# Side-chain swaps in a minibinder against a HigA family antidote protein

An N-terminal methionine, the very first residue of the target chain, marks one edge of a site made of loops and helix faces. The target is a bacterial addiction module antidote protein of the HigA family, possibly a single domain of it, and the binder is a helical minibinder of 85 residues. All structures and binding effects here come from computation, not measurement.

Target sequence: MKNPPHPGEVIRTLCLEPLGLTVTDAARGLGVAEEILAGLIDGHDRISPEMAIRLSKGFGGSAESWLRQQMQYDLAQIADQADEIDVKRLGSA

Starting binder: SIHRQLELLVYAAGNEPLPEEEMIDFIADSLKRTGFYKKLAEHIDELPDMKDDLEEAAGGPEDEADEILKKIAEKILKEYGHVFQ

Backbone model:
Amino acid sequence: MKNPPHPGEVIRTLCLEPLGLTVTDAARGLGVAEEILAGLIDGHDRISPEMAIRLSKGFGGSAESWLRQQMQYDLAQIADQADEIDVKRLGSA
Amino acid sequence: SIHRQLELLVYAAGNEPLPEEEMIDFIADSLKRTGFYKKLAEHIDELPDMKDDLEEAAGGPEDEADEILKKIAEKILKEYGHVFQ
């Protein structure tokens, strides 16, 4: 995907809004501090493996799917800088 | 917008990842569990290919909606599957 969303947009749009949950309600249900969930939703924080498991249990999808969304977002943020990353192929020749 | 939400739904399904038939089931189950198909029915002018199916799903009993939700999910995947390209 060319411009993958931050996982926080997916949480807000596909999980909280359809279920009518506030961030406070969702954080309580996930067993996390409200500021931790708010940081994810605002796009400031990354999904940890523990959070991926909590999201999977609370909203569905696999934990791997949540982490894959995070990985895709992270790579997309650096894609414009790829030409500035100068690394030559390593090897014996 | 409702189109962005549908793109996100297909994107999430593709990150499972699943064969196409299982992706259709995943999307249909998500539409039902969250009630999202009822919100889609409020935007049928933006979703002409799904209009009749959404009206049937939203107008009928939820426990009889499974097959029509699969049809809707199939159309969502067809129209928004470009997010994988």

The binder lays its first helix across the site, with its second helix alongside. Each round makes one or more swaps in the baseline, meaning the best design so far.

Round 1. Arginine goes in place of binder Glu16, a first-helix residue that rests against target Gly61 and hydrogen-bonds to the backbone and side chain of target Ser62. The variant's predicted affinity, set against the baseline, comes out behind. No reliable bound arrangement emerges, but the likely trouble is that arginine cannot accept hydrogen bonds as a carboxylate does.

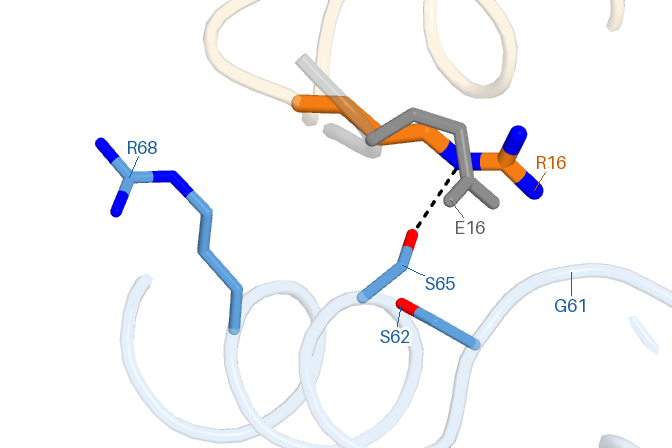
Arginine in place of binder Glu16, with the old side chain gray, the new one orange, and target Gly61, Ser62, Ser65 and Arg68 blue. In every panel, a dashed line is a polar contact in that particular model; the text follows the consensus of the predictions, so the two can differ.

Round 2. Tryptophan goes in place of binder Tyr11, which lies against target Met1, Pro4, Pro5, Gln69 and Gln72 and hydrogen-bonds to Gln72. What the swap produces is essentially unaltered predicted binding, so tyrosine stays. The indole keeps all the packing except that with Gln69 and gives up the hydrogen bond, suggesting that an aromatic face does much of the work.

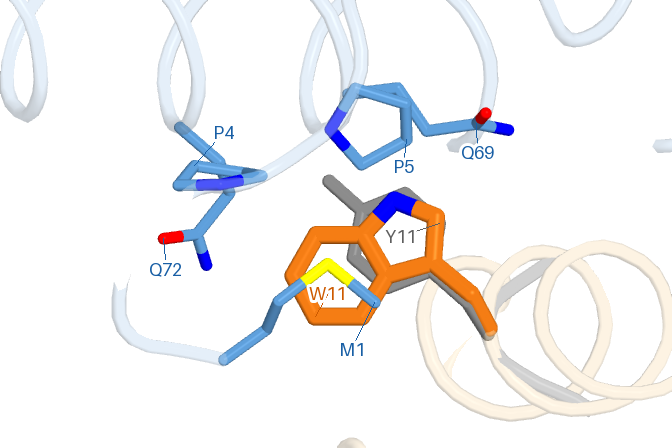
Tryptophan in place of binder Tyr11, beside target Met1, Pro4, Pro5, Gln69 and Gln72.

Round 3. Valine goes in place of binder Leu8, which sits among target Pro5, Glu9, Thr13 and Leu14. Judged against the baseline, this confers diminished predicted binding. The variant cannot be placed with confidence. Valine is probably too short to fill the space, and its beta branch suits a helix less well.

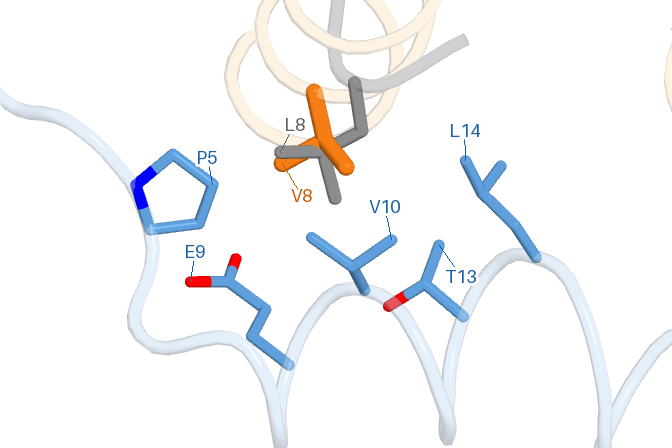
Valine in place of binder Leu8, with target Pro5, Glu9, Val10, Thr13 and Leu14.

Round 4. Glutamate goes in place of binder Asp66, a fifth-helix residue with no lasting target contact. The computed effect on binding is neutral, and the baseline stands. Glutamate makes no steady contact either, so the extra methylene presumably has nothing to act on.

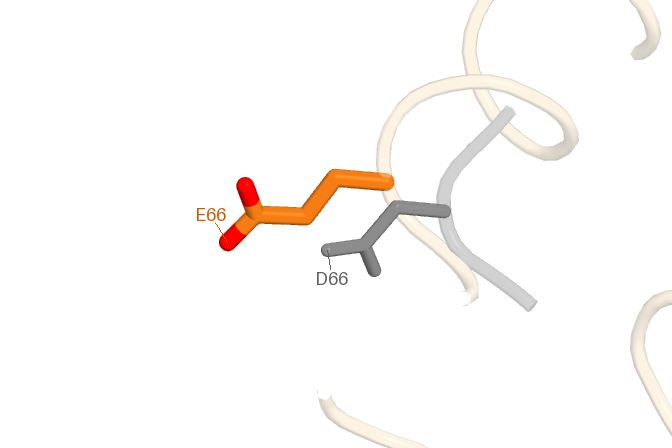
Glutamate in place of binder Asp66, with no target residue near enough to draw.

Round 5. Histidine goes in place of binder Arg4, which forms a salt bridge with target Glu9. Against the baseline, the variant loses on predicted affinity. Its bound position is uncertain, but a shorter, mostly uncharged side chain would be unlikely to preserve the ion pair.

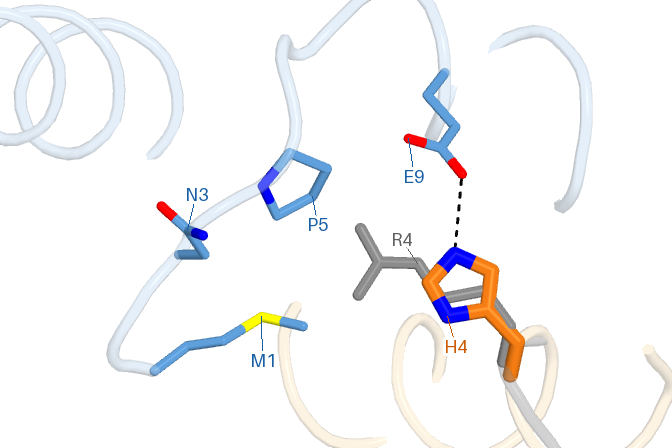
Histidine in place of binder Arg4, near target Met1, Asn3, Pro5 and Glu9.

Round 6. Methionine goes in place of binder Phe36, in the third helix, where the ring has no consistent contact with the target. Predicted affinity comes out far ahead, and this becomes the baseline. Met36 reaches target Pro18, binder Leu8 and Tyr11 both pick up target Val10, and binder Gln5 gains a hydrogen bond to the backbone of target Thr13. The flexible chain may fit where the rigid ring does not, letting the first helix settle closer.

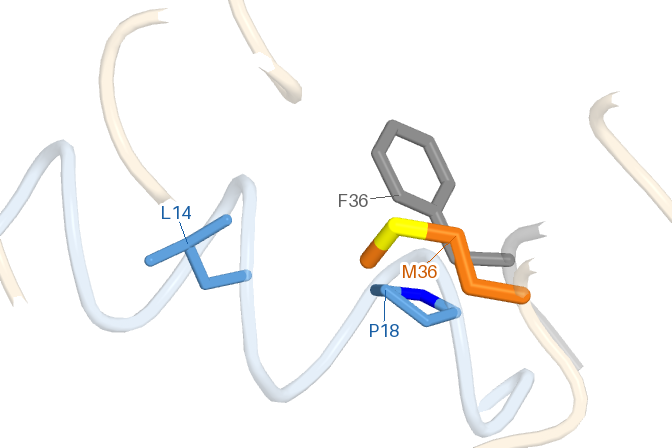
Methionine in place of binder Phe36, with target Leu14 and Pro18.

Round 7. The binder takes tyrosine in place of Ala12, which grazes target Leu14 and Gln69, and methionine in place of Arg33, which grazes target Phe59. What the pair produces is far weaker predicted binding. Tyr12 meets target Leu14 and Trp66 and hydrogen-bonds to the Gly60 and Gly61 backbone, while Met33 holds no steady contact. Binder Val83 engages target Met1, but the first-helix contacts gained in round 6 disappear. The bulky ring may wedge that helix out of position, although the two swaps cannot be judged separately.

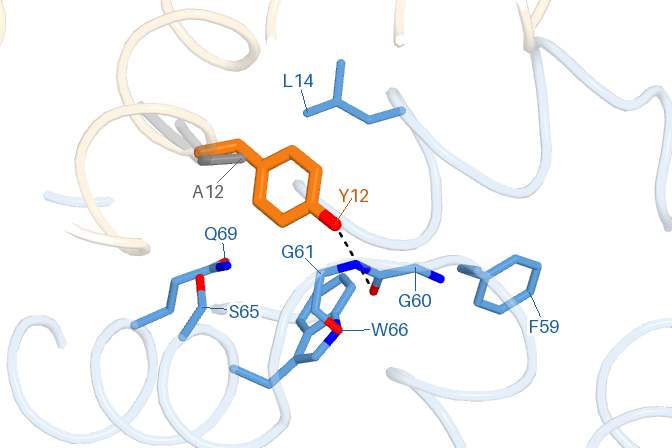
Tyrosine in place of binder Ala12, among target Leu14, Phe59, Gly60, Gly61, Trp66 and Gln69.

Round 8. Glutamate goes in place of binder Asn15, which lies against target Arg68 and Gln69, with a backbone hydrogen bond to Arg68 and a hydrogen bond to Gln72. The effect on modelled binding is a large reduction. There is no dependable pose to inspect. Glutamate may be too long here, or may bury a charge while removing the amide's ability to donate hydrogen bonds.

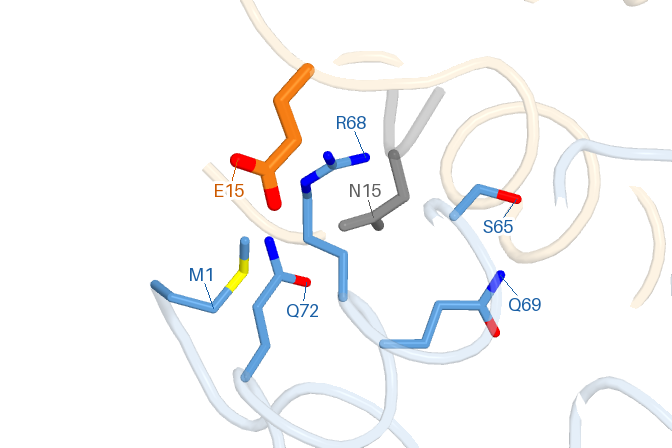
Glutamate in place of binder Asn15, laid onto the earlier design's pose, with target Ser65, Arg68, Gln69 and Gln72.

Round 9. The binder takes glycine in place of Tyr11 and threonine in place of Lys39. The tyrosine covers target Met1, Pro4, Pro5, Val10 and Gln69 and hydrogen-bonds to Gln72, while the third-helix lysine only brushes target Pro18. The variant loses heavily on predicted affinity and finds no convincing placement. Trading the ring for a helix-weakening glycine is the likelier cause, though this round does not isolate it.

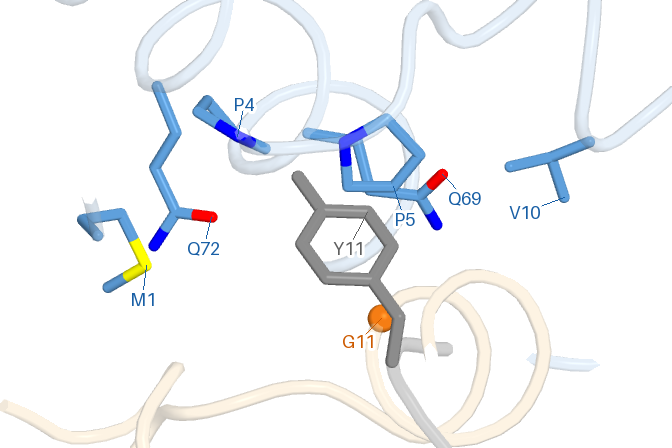
Glycine in place of binder Tyr11, with target Met1, Pro4, Pro5, Val10, Gln69 and Gln72.

Round 10. The binder takes valine in place of Arg4, the partner of target Glu9, and isoleucine in place of Phe26, a second-helix residue just reaching target Gly61. Computed affinity comes out far behind the baseline, and the bound geometry is unresolved. Valine cannot form the salt bridge, which fits round 5, but the isoleucine may share the blame.

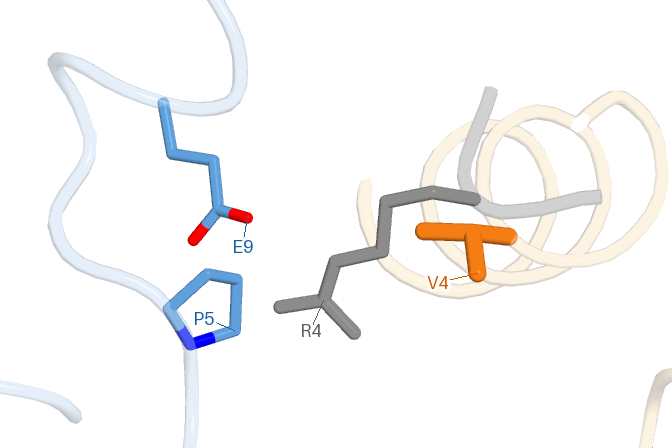
Valine in place of binder Arg4, beside target Pro5 and Glu9.

Round 11. Glutamate goes in place of binder Tyr11, the ring spanning the target's N-terminal residues, Val10 and Gln69. What this produces is much weaker predicted binding, with no trustworthy pose. A carboxylate probably makes a poor cover for methionine, proline and valine, a nonpolar surface that tryptophan can still match.

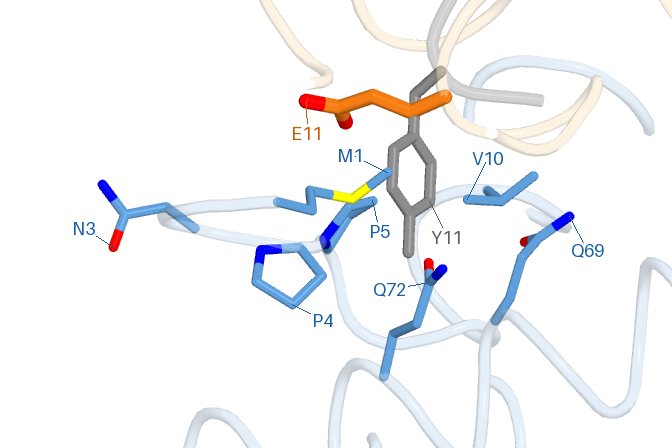
Glutamate in place of binder Tyr11, among target Met1, Pro4, Pro5, Val10, Gln69 and Gln72.

Round 12. Glutamate goes in place of Phe84, in the binder's C-terminal loop, which lies along target Met1, Asn3, Pro4 and Pro5 and pairs backbone to backbone with Lys2. Judged against the baseline, the swap confers diminished modelled binding. Glu84 retains only Met1, binder Leu8 loses target Val10, and contacts shift around binder Asn15 and Glu16. The target's prolines again seem to prefer a ring to a charge.

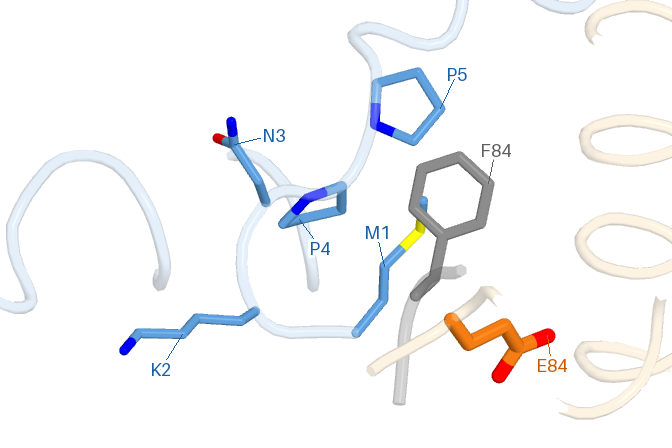
Glutamate in place of binder Phe84, along target Met1, Lys2, Asn3, Pro4 and Pro5.

Round 13. The binder takes serine in place of Gln5, which touches target Thr13 and hydrogen-bonds to its backbone, and threonine in place of Tyr11, the ring over target Pro4 and Pro5. The predicted effect on binding is a steep reduction. No clear complex emerges. Both replacements may be too short to reach their partners, and their shares of the loss are unknown.

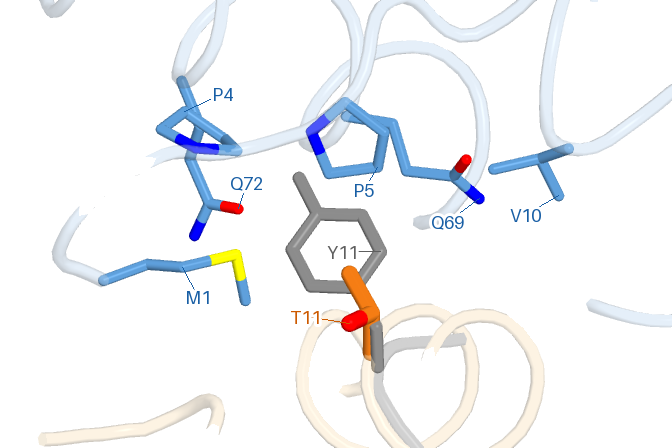
Threonine in place of binder Tyr11, with target Met1, Pro4, Pro5, Val10, Gln69 and Gln72.

Round 14. Asparagine goes in place of binder Pro17, which skims target Arg68 from the loop after the first helix. The variant wins on predicted affinity and is carried forward. Asn17 also only skims Arg68. Binder Glu16 gains packing with target Ser65, as does binder Phe26 with target Gly61, but Leu8 leaves target Val10, and the backbone hydrogen bonds of Glu16 to target Arg68 and Phe84 to target Lys2 lapse. These mixed changes do not explain the gain, though a freer loop might.

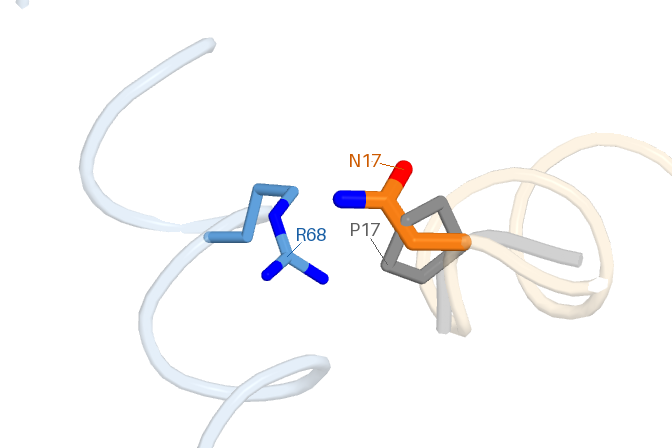
Asparagine in place of binder Pro17, near target Arg68.

Round 15. The binder takes alanine in place of Gln5, which holds target Thr13, and threonine in place of Asn15, which contacts target Ser65, Arg68, Gln69 and Gln72. Predicted affinity comes out ahead, and both swaps enter the baseline. Ala5 scarcely reaches target Thr13 and Leu14. Thr15 keeps the backbone bond to Arg68 and trades the hydrogen bond with Gln72 for bonds to Ser65 and Gln69. Binder Tyr11 slips off target Val10, and binder Met36 off target Pro18. The hydroxyl's fit or alanine's preference for helices could outweigh those losses, but neither can be credited alone.

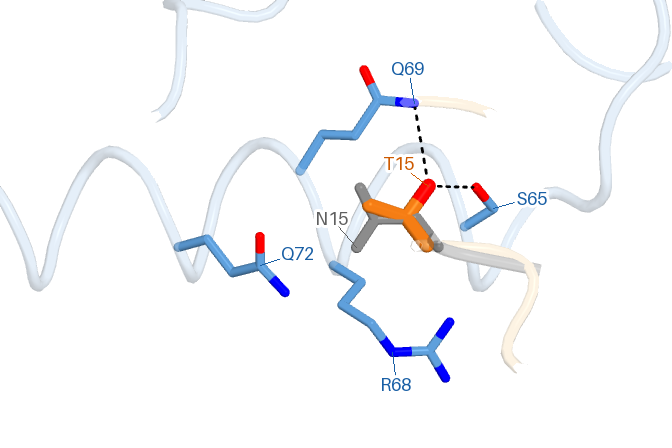
Threonine in place of binder Asn15, with target Ser65, Arg68, Gln69 and Gln72.

Round 16. Aspartate goes in place of binder Glu16, which touches target Gly61 and hydrogen-bonds to Ser62, its backbone and Ser65. What the swap produces is weaker computed binding. Asp16 keeps the Ser62 side-chain bond and gains a salt bridge with target Arg68, but loses Gly61 and the bonds to Ser65 and the Ser62 backbone. Binder Thr15 also loses its side-chain hydrogen bonds. Charge alone apparently cannot replace glutamate's reach.

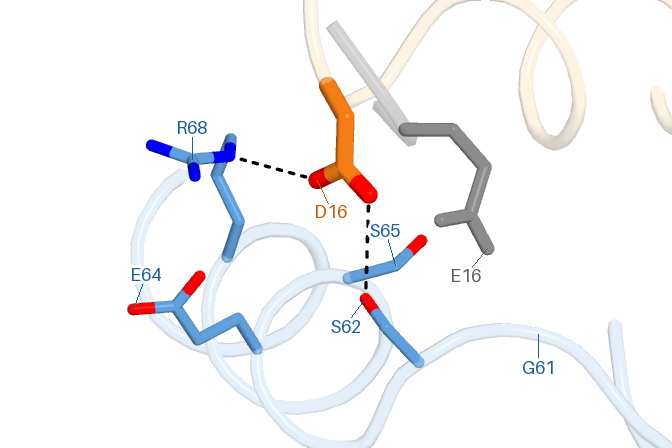
Aspartate in place of binder Glu16, with target Gly61, Ser62, Glu64, Ser65 and Arg68.

Round 17. Tyrosine goes in place of binder Phe26, which rests on target Gly61. Judged against the baseline, this confers no appreciable change in predicted binding, so phenylalanine stays. The new ring meets Gly61 only lightly, and its hydroxyl seems to find no partner on the target.

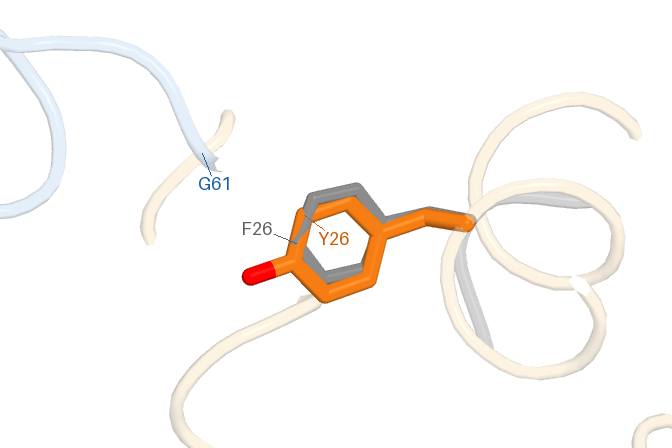
Tyrosine in place of binder Phe26, beside target Gly61.

Round 18. Tyrosine goes in place of binder Ala5, which is in marginal contact with target Thr13 and Leu14. The effect on predicted binding is an improvement, and the swap is kept. Tyr5 lies across target Thr13, Leu14 and Pro18, binder Tyr11 regains target Val10, and binder Thr34 meets target Pro18 and Leu19. The ring probably covers a largely nonpolar patch that alanine leaves open.

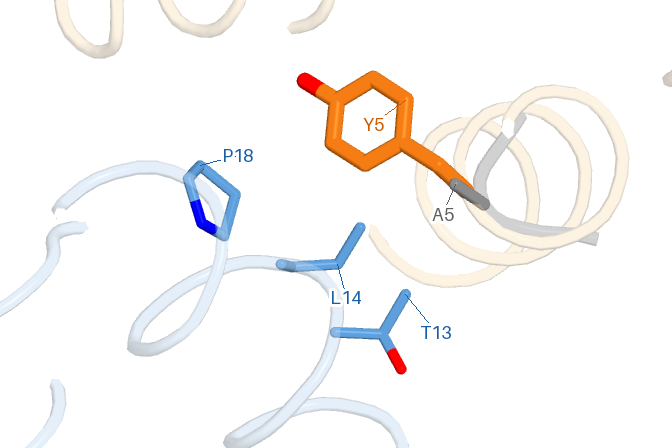
Tyrosine in place of binder Ala5, with target Thr13, Leu14 and Pro18.

Round 19. Arginine goes in place of binder Glu16, which now engages target Ser65 as well as Gly61 and Ser62. Against the baseline, the variant loses by a wide margin on predicted affinity. Arg16 keeps only the Gly61 contact. The missing hydrogen bonds are the likely cost, perhaps compounded by a positive charge near target Arg68.

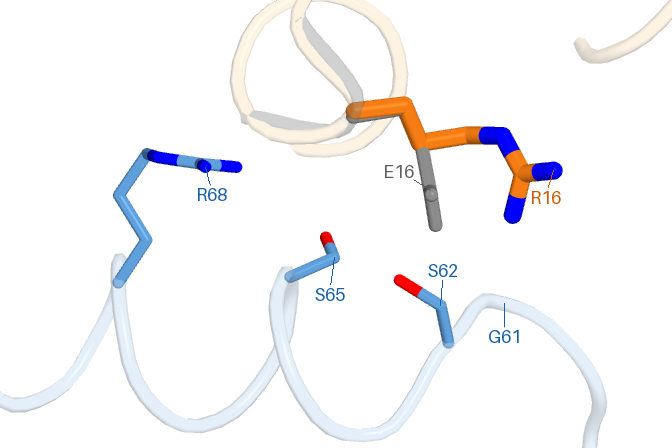
Arginine in place of binder Glu16, with target Gly61, Ser62, Ser65 and Arg68.

The best design overall is that of round 18, which carries Tyr5, Thr15, Asn17 and Met36. It is predicted to bind far better than the start, and its interface is modelled with confidence.

Final binder: SIHRYLELLVYAAGTENLPEEEMIDFIADSLKRTGMYKKLAEHIDELPDMKDDLEEAAGGPEDEADEILKKIAEKILKEYGHVFQ

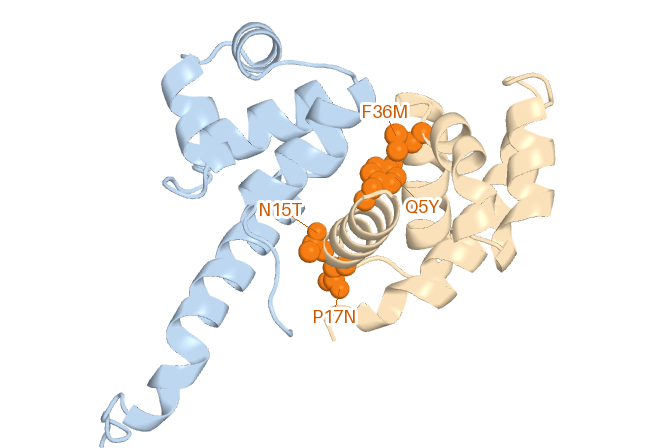
The whole final complex, with the target pale blue, the binder pale orange and the side chains that differ from the start as orange spheres.

The predictions favor a binder whose first helix has a nonpolar middle and polar anchors at both ends. At one end, binder Arg4 pairs with target Glu9. In the middle, binder Tyr5 covers target Thr13, Leu14 and Pro18, binder Leu8 fills the space between target Pro5 and Leu14, and tyrosine or tryptophan at binder position 11 lies over the target's N-terminal prolines. At the other end, a compact polar residue suits binder position 15, and position 16 calls for glutamate, with the length to reach the backbone of target Ser62. Beyond that helix, the models favor binder Met36 against target Pro18 and binder Phe84 along the target's N terminus.

The predictions argue against giving up the arginine at binder position 4, shortening the side chain at 8 or 16, putting arginine at 16, or putting glutamate at 11, 15 or 84. Small residues at 11 and a bulky ring at 12 also look best avoided, although those appear only in paired swaps.